Engineer: How does a small protein grip a surface crowded with arginines, whose side chains offer both positive charge and greasy stems? That is the problem posed by this site on an archaeal SprT-like zinc ribbon domain-containing protein.

The target sequence: MTNEKLIELQNIVLPVMRILTLIDQEMEKKLKEIPLGLIRKNATRMHAVCRFKRGPKGYTKTINDVKEVAIHPEALNEQWIHYARFLMYHEYLHAIGNIRHDSVFRELESRWPDEDAKNAGKEFGRYLRSKSAKWNWTCPECNKTHPRSRKSNGRYLCRICKVTLIDSPAGQTHQTQ

The starting minibinder: MAEDEVERFVDDDGSIYFKSRNEAKLEELEAEYEGEGYPAEIFRDEDDEDVWVLFVSTDKDGDDDVVPAR

Co-folded model of the target and the binder:
Amino acid sequence: MTNEKLIELQNIVLPVMRILTLIDQEMEKKLKEIPLGLIRKNATRMHAVCRFKRGPKGYTKTINDVKEVAIHPEALNEQWIHYARFLMYHEYLHAIGNIRHDSVFRELESRWPDEDAKNAGKEFGRYLRSKSAKWNWTCPECNKTHPRSRKSNGRYLCRICKVTLIDSPAGQTHQTQ
Amino acid sequence: MAEDEVERFVDDDGSIYFKSRNEAKLEELEAEYEGEGYPAEIFRDEDDEDVWVLFVSTDKDGDDDVVPAR
Repeated sequence: MTNEKLIELQNIVLPVMRILTLIDQEMEKKLKEIPLGLIRKNATRMHAVCRFKRGPKGYTKTINDVKEVAIHPEALNEQWIHYARFLMYHEYLHAIGNIRHDSVFRELESRWPDEDAKNAGKEFGRYLRSKSAKWNWTCPECNKTHPRSRKSNGRYLCRICKVTLIDSPAGQTHQTQ
Repeated sequence: MAEDEVERFVDDDGSIYFKSRNEAKLEELEAEYEGEGYPAEIFRDEDDEDVWVLFVSTDKDGDDDVVPAR
């Protein structure tokens, strides 16, 4: 089931990368050979990853050095599957040699045809934090809440009000808007 | 690993992993990176339950509605 969903993403993403002329047939074959996996299900900040095999070198990695591409399991749900395709595209950009999130990377990333998917990352992050929240960090002045898995313990301020956030248990999960 | 030691690993995409037995040191680092807009998260190491891991993303589009108190 989960492996089938990852393969379905791949079957959509790789033809798009061919159309965008980012990969040829030989590169597509190599990308299909990379093991697909899942991110830790309780992660709230990591959405996907391209892991390289350990080696003696820094960023001169090639597609043959890729150990795994992993996607967050929550991104495989129907409401996020459009974002999961973009996530896999993002990680395959790393796999073909665009290691850093520099301006070249961002230009290539921008070529993904689904505009909603490209802009979904902040909303997905809020969704993850709300879904797993055990605490709300609440500004006593503006009443804005920030769902988190751990207490703030007075370490954080509201950016707008500049007052210390108050920890309260998360009794309800709120949808990100 | 010494009790107050912090190991640092920079992944190929520039993201950073810190490992330490000292959670409080990682919480200080977490707040510093969050204050700069980098998403960060602390969790237990998969292989050693006495070790904490701090992951720091290279994507600066984290939640910037909070700042460190210091």

Analyst: Every structure and outcome here is computed, not measured. Mutations are in the binder, and the residues they contact belong to the target.

Engineer: The first round combines P39E and D65Q. Pro39 rests on Arg45, while Asp65 pairs with Lys144, touches His146 and hydrogen-bonds to Arg159 backbone to backbone.

Analyst: The predicted effect is negative, with no reliable placement of the binder. Losing proline's rigidity or aspartate's charge could be responsible.

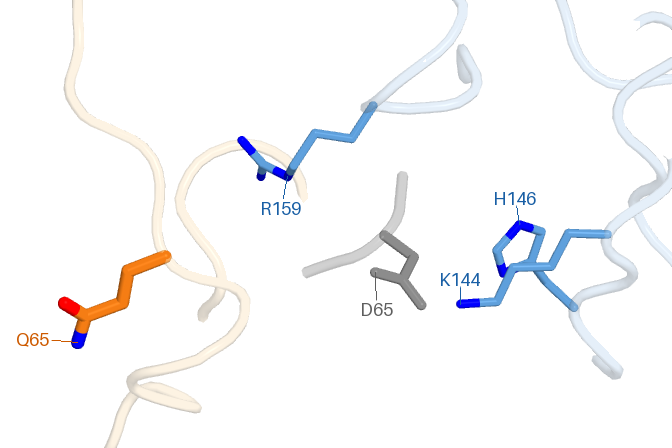
D65Q overlaid on the earlier pose near Lys144, His146 and Arg159, with the old side chain gray, the new one orange and target residues blue. Here and below, any dashes link polar atoms that lie close in one sampled model; the description keeps to bonds found in a majority of the models.

Engineer: What about F55A with P68N? Phe55 lies against Arg45 and Met46; Pro68 only grazes Arg155, Tyr156 and Leu157.

Analyst: They have a strongly negative predicted effect, and the pose becomes uncertain. Removing the ring may leave a hollow, though the proline change could also matter.

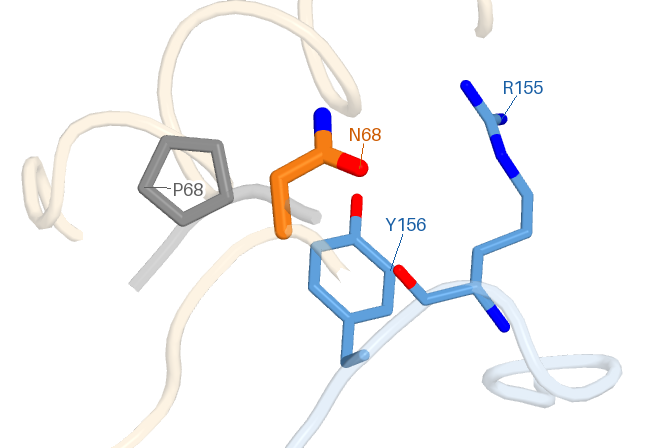
P68N beside target Arg155 and Tyr156.

Engineer: And D13Q? Asp13, in a loop, hardly reaches His94, Ile99, Arg100 and His101.

Analyst: Here the predicted effect is positive, making this the running best. Gln13 hydrogen-bonds to the Cys50 backbone and settles against His94 and Ile99. Its longer, neutral side chain probably reaches further and tolerates burial better.

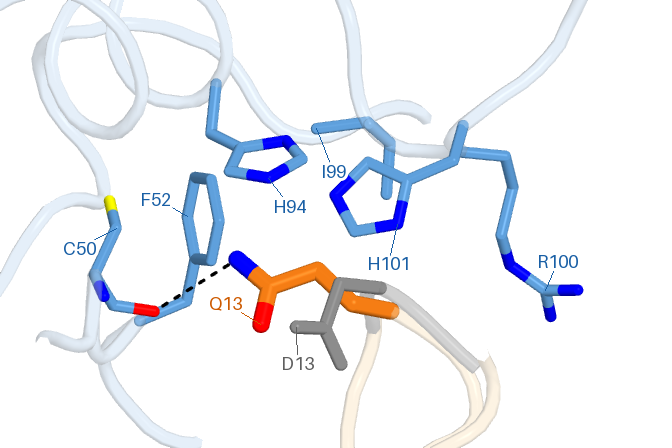
D13Q among target Cys50, Phe52, His94, Ile99, Arg100 and His101.

Engineer: Next come E34R and A40L. Helical Glu34 forms a salt bridge with Arg45, which strand residue Ala40 just brushes.

Analyst: The predicted effect is sharply negative, and no dependable pose emerges. Charge repulsion or leucine's bulk might explain it.

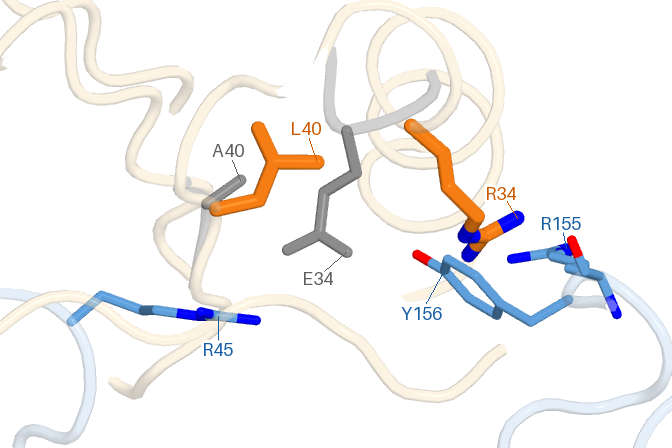
E34R and A40L overlaid on the earlier pose near target Arg45, Arg155 and Tyr156.

Engineer: How do F43L and D64S fare? Phe43 leans on Arg40. Asp64 pairs with Arg148 and makes a backbone hydrogen bond to Arg159.

Analyst: Their predicted effect is heavily negative, leaving the binding position unresolved. An aromatic face and a negative charge both suit arginine, so either loss could hurt.

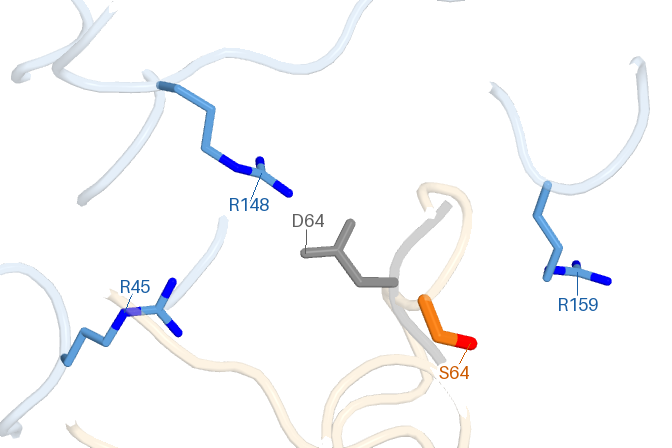
D64S near target Arg45, Arg148 and Arg159.

Engineer: Suppose A40Q alone replaces that alanine at the fringe of Arg45.

Analyst: The predicted effect is large and negative. Gln40 still scarcely meets Arg45; elsewhere, binder Glu34 gains contact with Tyr156 and binder Asp59 stops packing against His101. These shifts hardly explain the drop, but together with the leucine variant, the result suggests a need for something small.

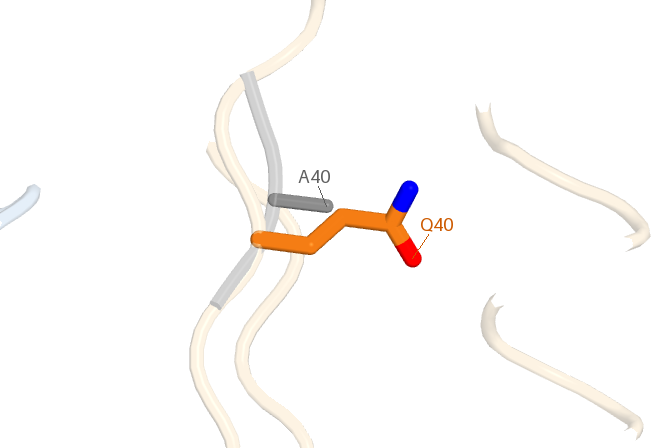
A40Q, with no target residue close enough to draw.

Engineer: This round is E41W. Glu41 pairs with Arg40, nestles against Ala43, Thr44 and Arg45, and hydrogen-bonds to Thr44's side chain and the Thr44 and Arg45 backbone.

Analyst: A strongly negative effect is predicted, with no trustworthy pose. Tryptophan presumably cannot replace a compact carboxylate that accepts hydrogen bonds from this loop.

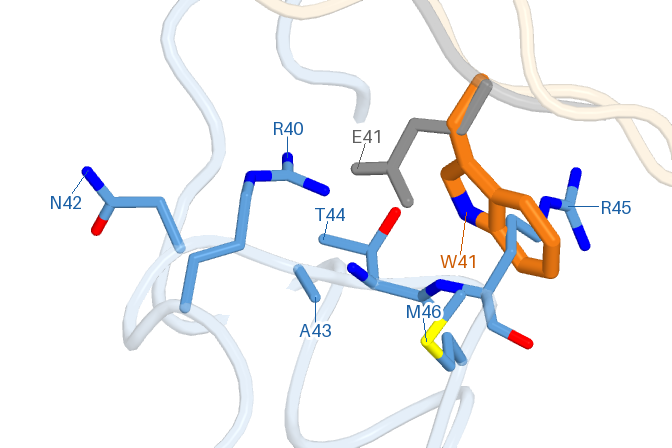
E41W overlaid on the earlier pose beside target Arg40, Asn42, Ala43, Thr44, Arg45 and Met46.

Engineer: What of G14E plus Y17W? Gly14 skims Arg100, and Tyr17 sits on Met46.

Analyst: The predicted effect is neutral, so neither is kept. Glu14 forms a salt bridge with Arg100 and Trp17 stays on Met46, but binder Asp12 loses its backbone hydrogen bond to Arg100. Gain and loss may cancel.

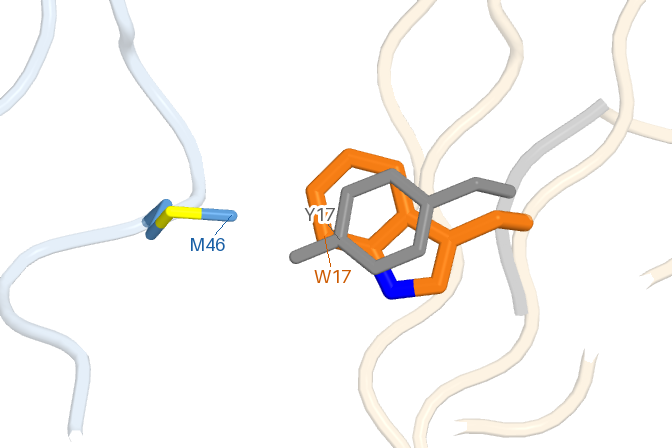
Y17W beside target Met46.

Engineer: Now take A31M and F43Y. Ala31, on the helix, makes only glancing contact with Tyr156, while Phe43 rests against Arg40.

Analyst: This pair's predicted effect is positive, and both join the running best. Met31 packs against Arg155 and Tyr156, and Tyr43 stays on Arg40. In the binder, Glu28 gains a salt bridge to Arg155, Glu34 trades Arg45 for Tyr156, and Ile42 leaves Arg150. Methionine plausibly fills a gap, but neither mutation can be credited alone.

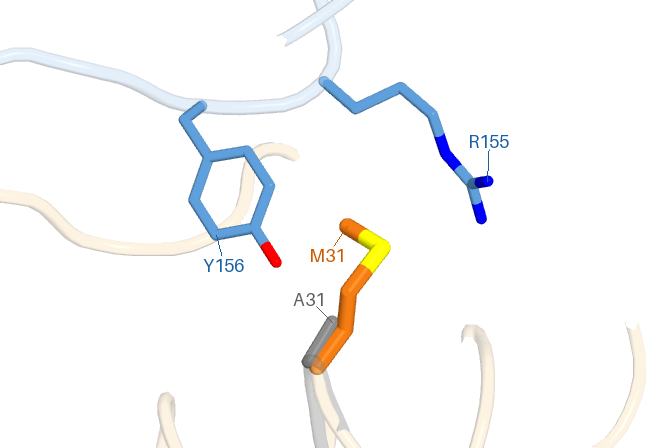
A31M next to target Arg155 and Tyr156.

Engineer: Then E30R with D59E? Glu30 pairs with Arg150. Asp59 pairs with Arg106, and both touches and hydrogen-bonds to His101.

Analyst: The predicted effect is steeply negative. Arg30 hydrogen-bonds to Tyr156 but brings positive charge close to Arg150, and binder Glu34 slips off Tyr156. Glu59 retains its contacts, so repulsion is the likelier cause.

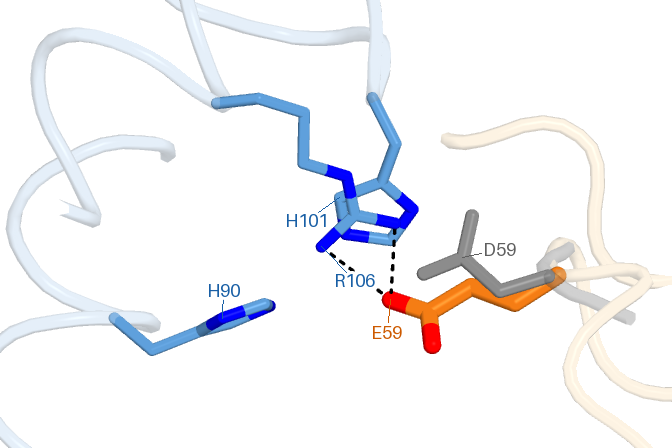
D59E near target His90, His101 and Arg106.

Engineer: What does F9L do? Phe9, on the first strand, lies against Arg54.

Analyst: Its predicted effect is negligible, and the running best stands. Leu9 finds no stable partner, and binder Asp63 leaves Lys122, suggesting these contacts contribute little.

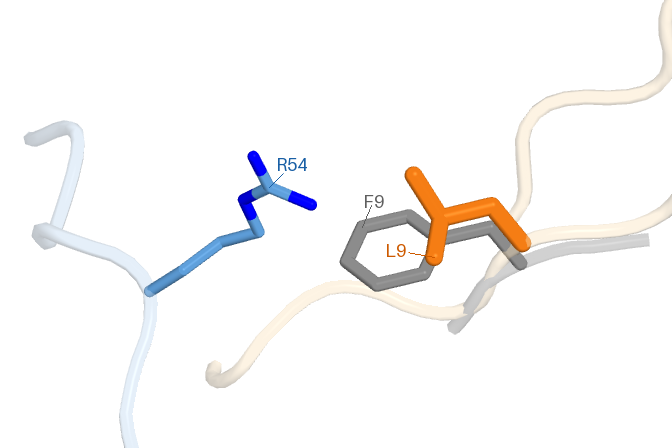
F9L near target Arg54.

Engineer: Consider Y43D and D63I, where Tyr43 covers Arg40 and Asp63 touches Lys122.

Analyst: Together they have a severely negative predicted effect, and the binder cannot be placed with confidence. Losing the ring at 43 again is suggestive, although isoleucine also removes an acid from a basic neighborhood.

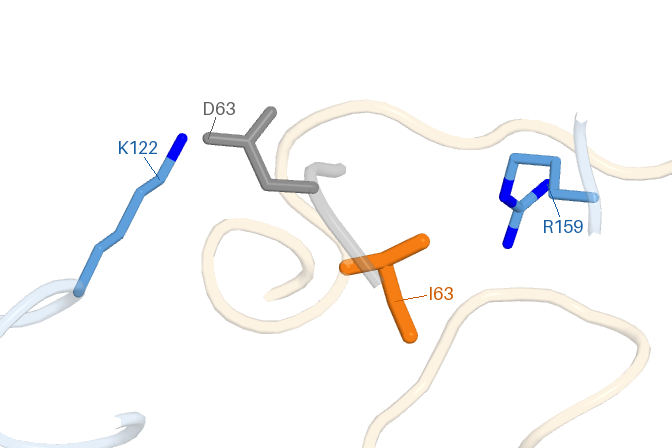
D63I overlaid on the earlier pose near target Lys122 and Arg159.

Engineer: And Y17F, taking the hydroxyl off the ring that contacts Met46?

Analyst: Essentially no effect is predicted, so tyrosine stays. Phe17 meets Met46 too, implying that the hydroxyl is dispensable.

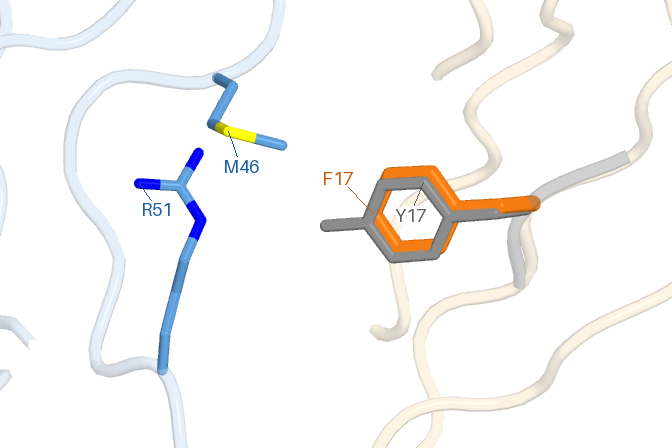
Y17F near target Met46 and Arg51.

Engineer: How about R8K and D12P? Arg8 has no consistent partner. Asp12 touches Phe52, pairs with Lys61 and makes a backbone hydrogen bond to Arg100.

Analyst: The predicted effect is positive, and both enter the running best. Lys8 also lacks a partner. Pro12 gives up the salt bridge but keeps the packing and hydrogen bond, while binder Gln13 gains contact with Phe52. Proline may stiffen the loop helpfully, though its contribution is not isolated.

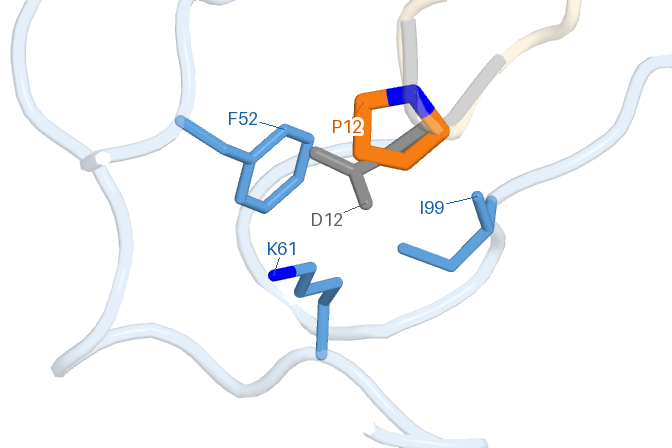
D12P among target Phe52, Lys61 and Ile99.

Engineer: Another round brings E27W. In the running best, Glu27 only brushes Arg155.

Analyst: The predicted effect comes out neutral, and it is not kept. Trp27 spreads over Arg150, Arg155 and Tyr156 and hydrogen-bonds to that tyrosine. The contacts don't explain the lack of gain.

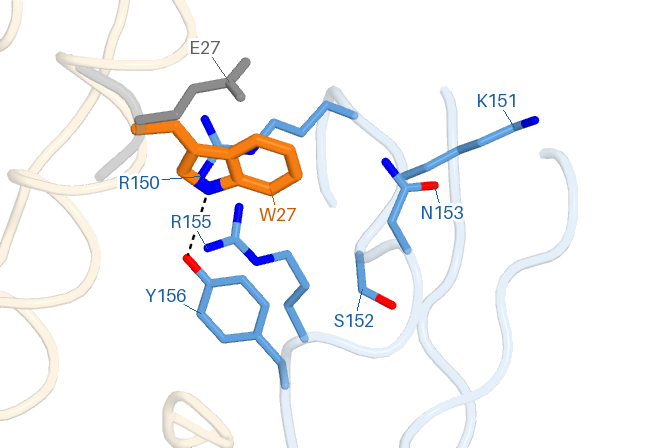
E27W near target Arg150, Lys151, Ser152, Asn153, Arg155 and Tyr156.

Engineer: What about G35A with D59E? Gly35 has no regular target contact, and Asp59 still engages His101 and Arg106.

Analyst: No appreciable effect is predicted, so neither carries forward. Ala35 stays out of the interface and Glu59 preserves the contacts. That tolerance points further toward E30R as the cause of the earlier drop.

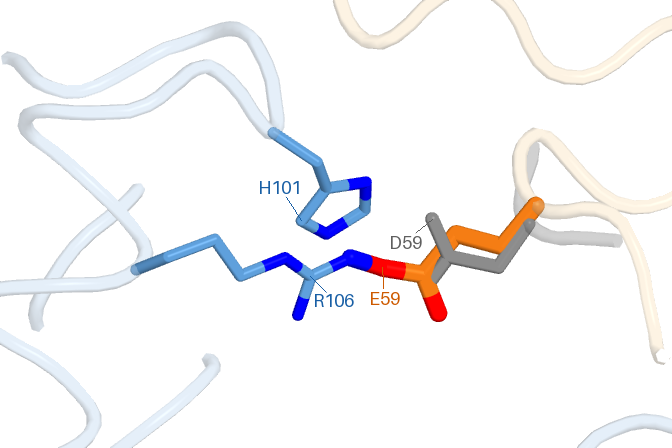
D59E beside target His101 and Arg106.

Engineer: Which design is best overall?

Analyst: The one carrying R8K, D12P, D13Q, A31M and F43Y. Its interface is confidently modelled, and the predicted effect relative to the start is strongly positive.

Its sequence: MAEDEVEKFVDPQGSIYFKSRNEAKLEELEMEYEGEGYPAEIYRDEDDEDVWVLFVSTDKDGDDDVVPAR

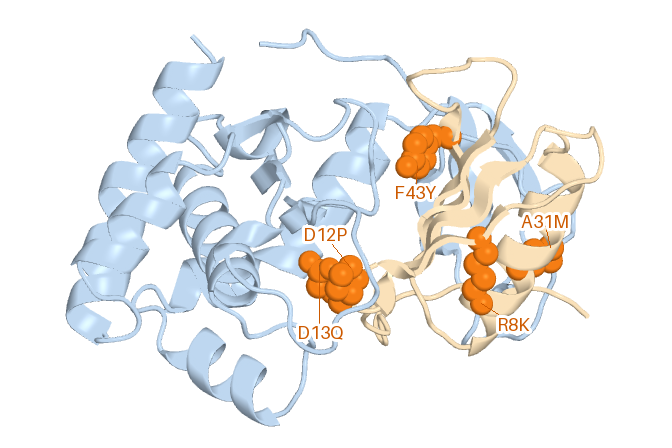
The final complex, with the target pale blue, the binder pale orange and side chains that differ from the start as orange spheres.

Engineer: So what does this target want from a binder?

Analyst: The predictions favor well-placed acids: binder Glu41 at the target's Arg40 to Arg45 loop, Glu30 facing Arg150, and either acid at 59 facing Arg106. They favor Gln13 reaching the Cys50 backbone and, on evidence from paired mutations, Pro12 against Phe52, Met31 against Tyr156, and aromatic rings at 43 and 55 over Arg40 and Arg45. Any of the tested aromatics suits 17. Binder residues 65, 67 and 69 also make backbone hydrogen bonds with target Arg159, Leu157 and Arg155, with Val66 and Val67 supplying nonpolar packing.

The same predictions argue against enlarging binder Ala40, putting tryptophan at 41 and, less directly, turning the helix's acids into arginines. Extra contacts alone need not improve predicted binding.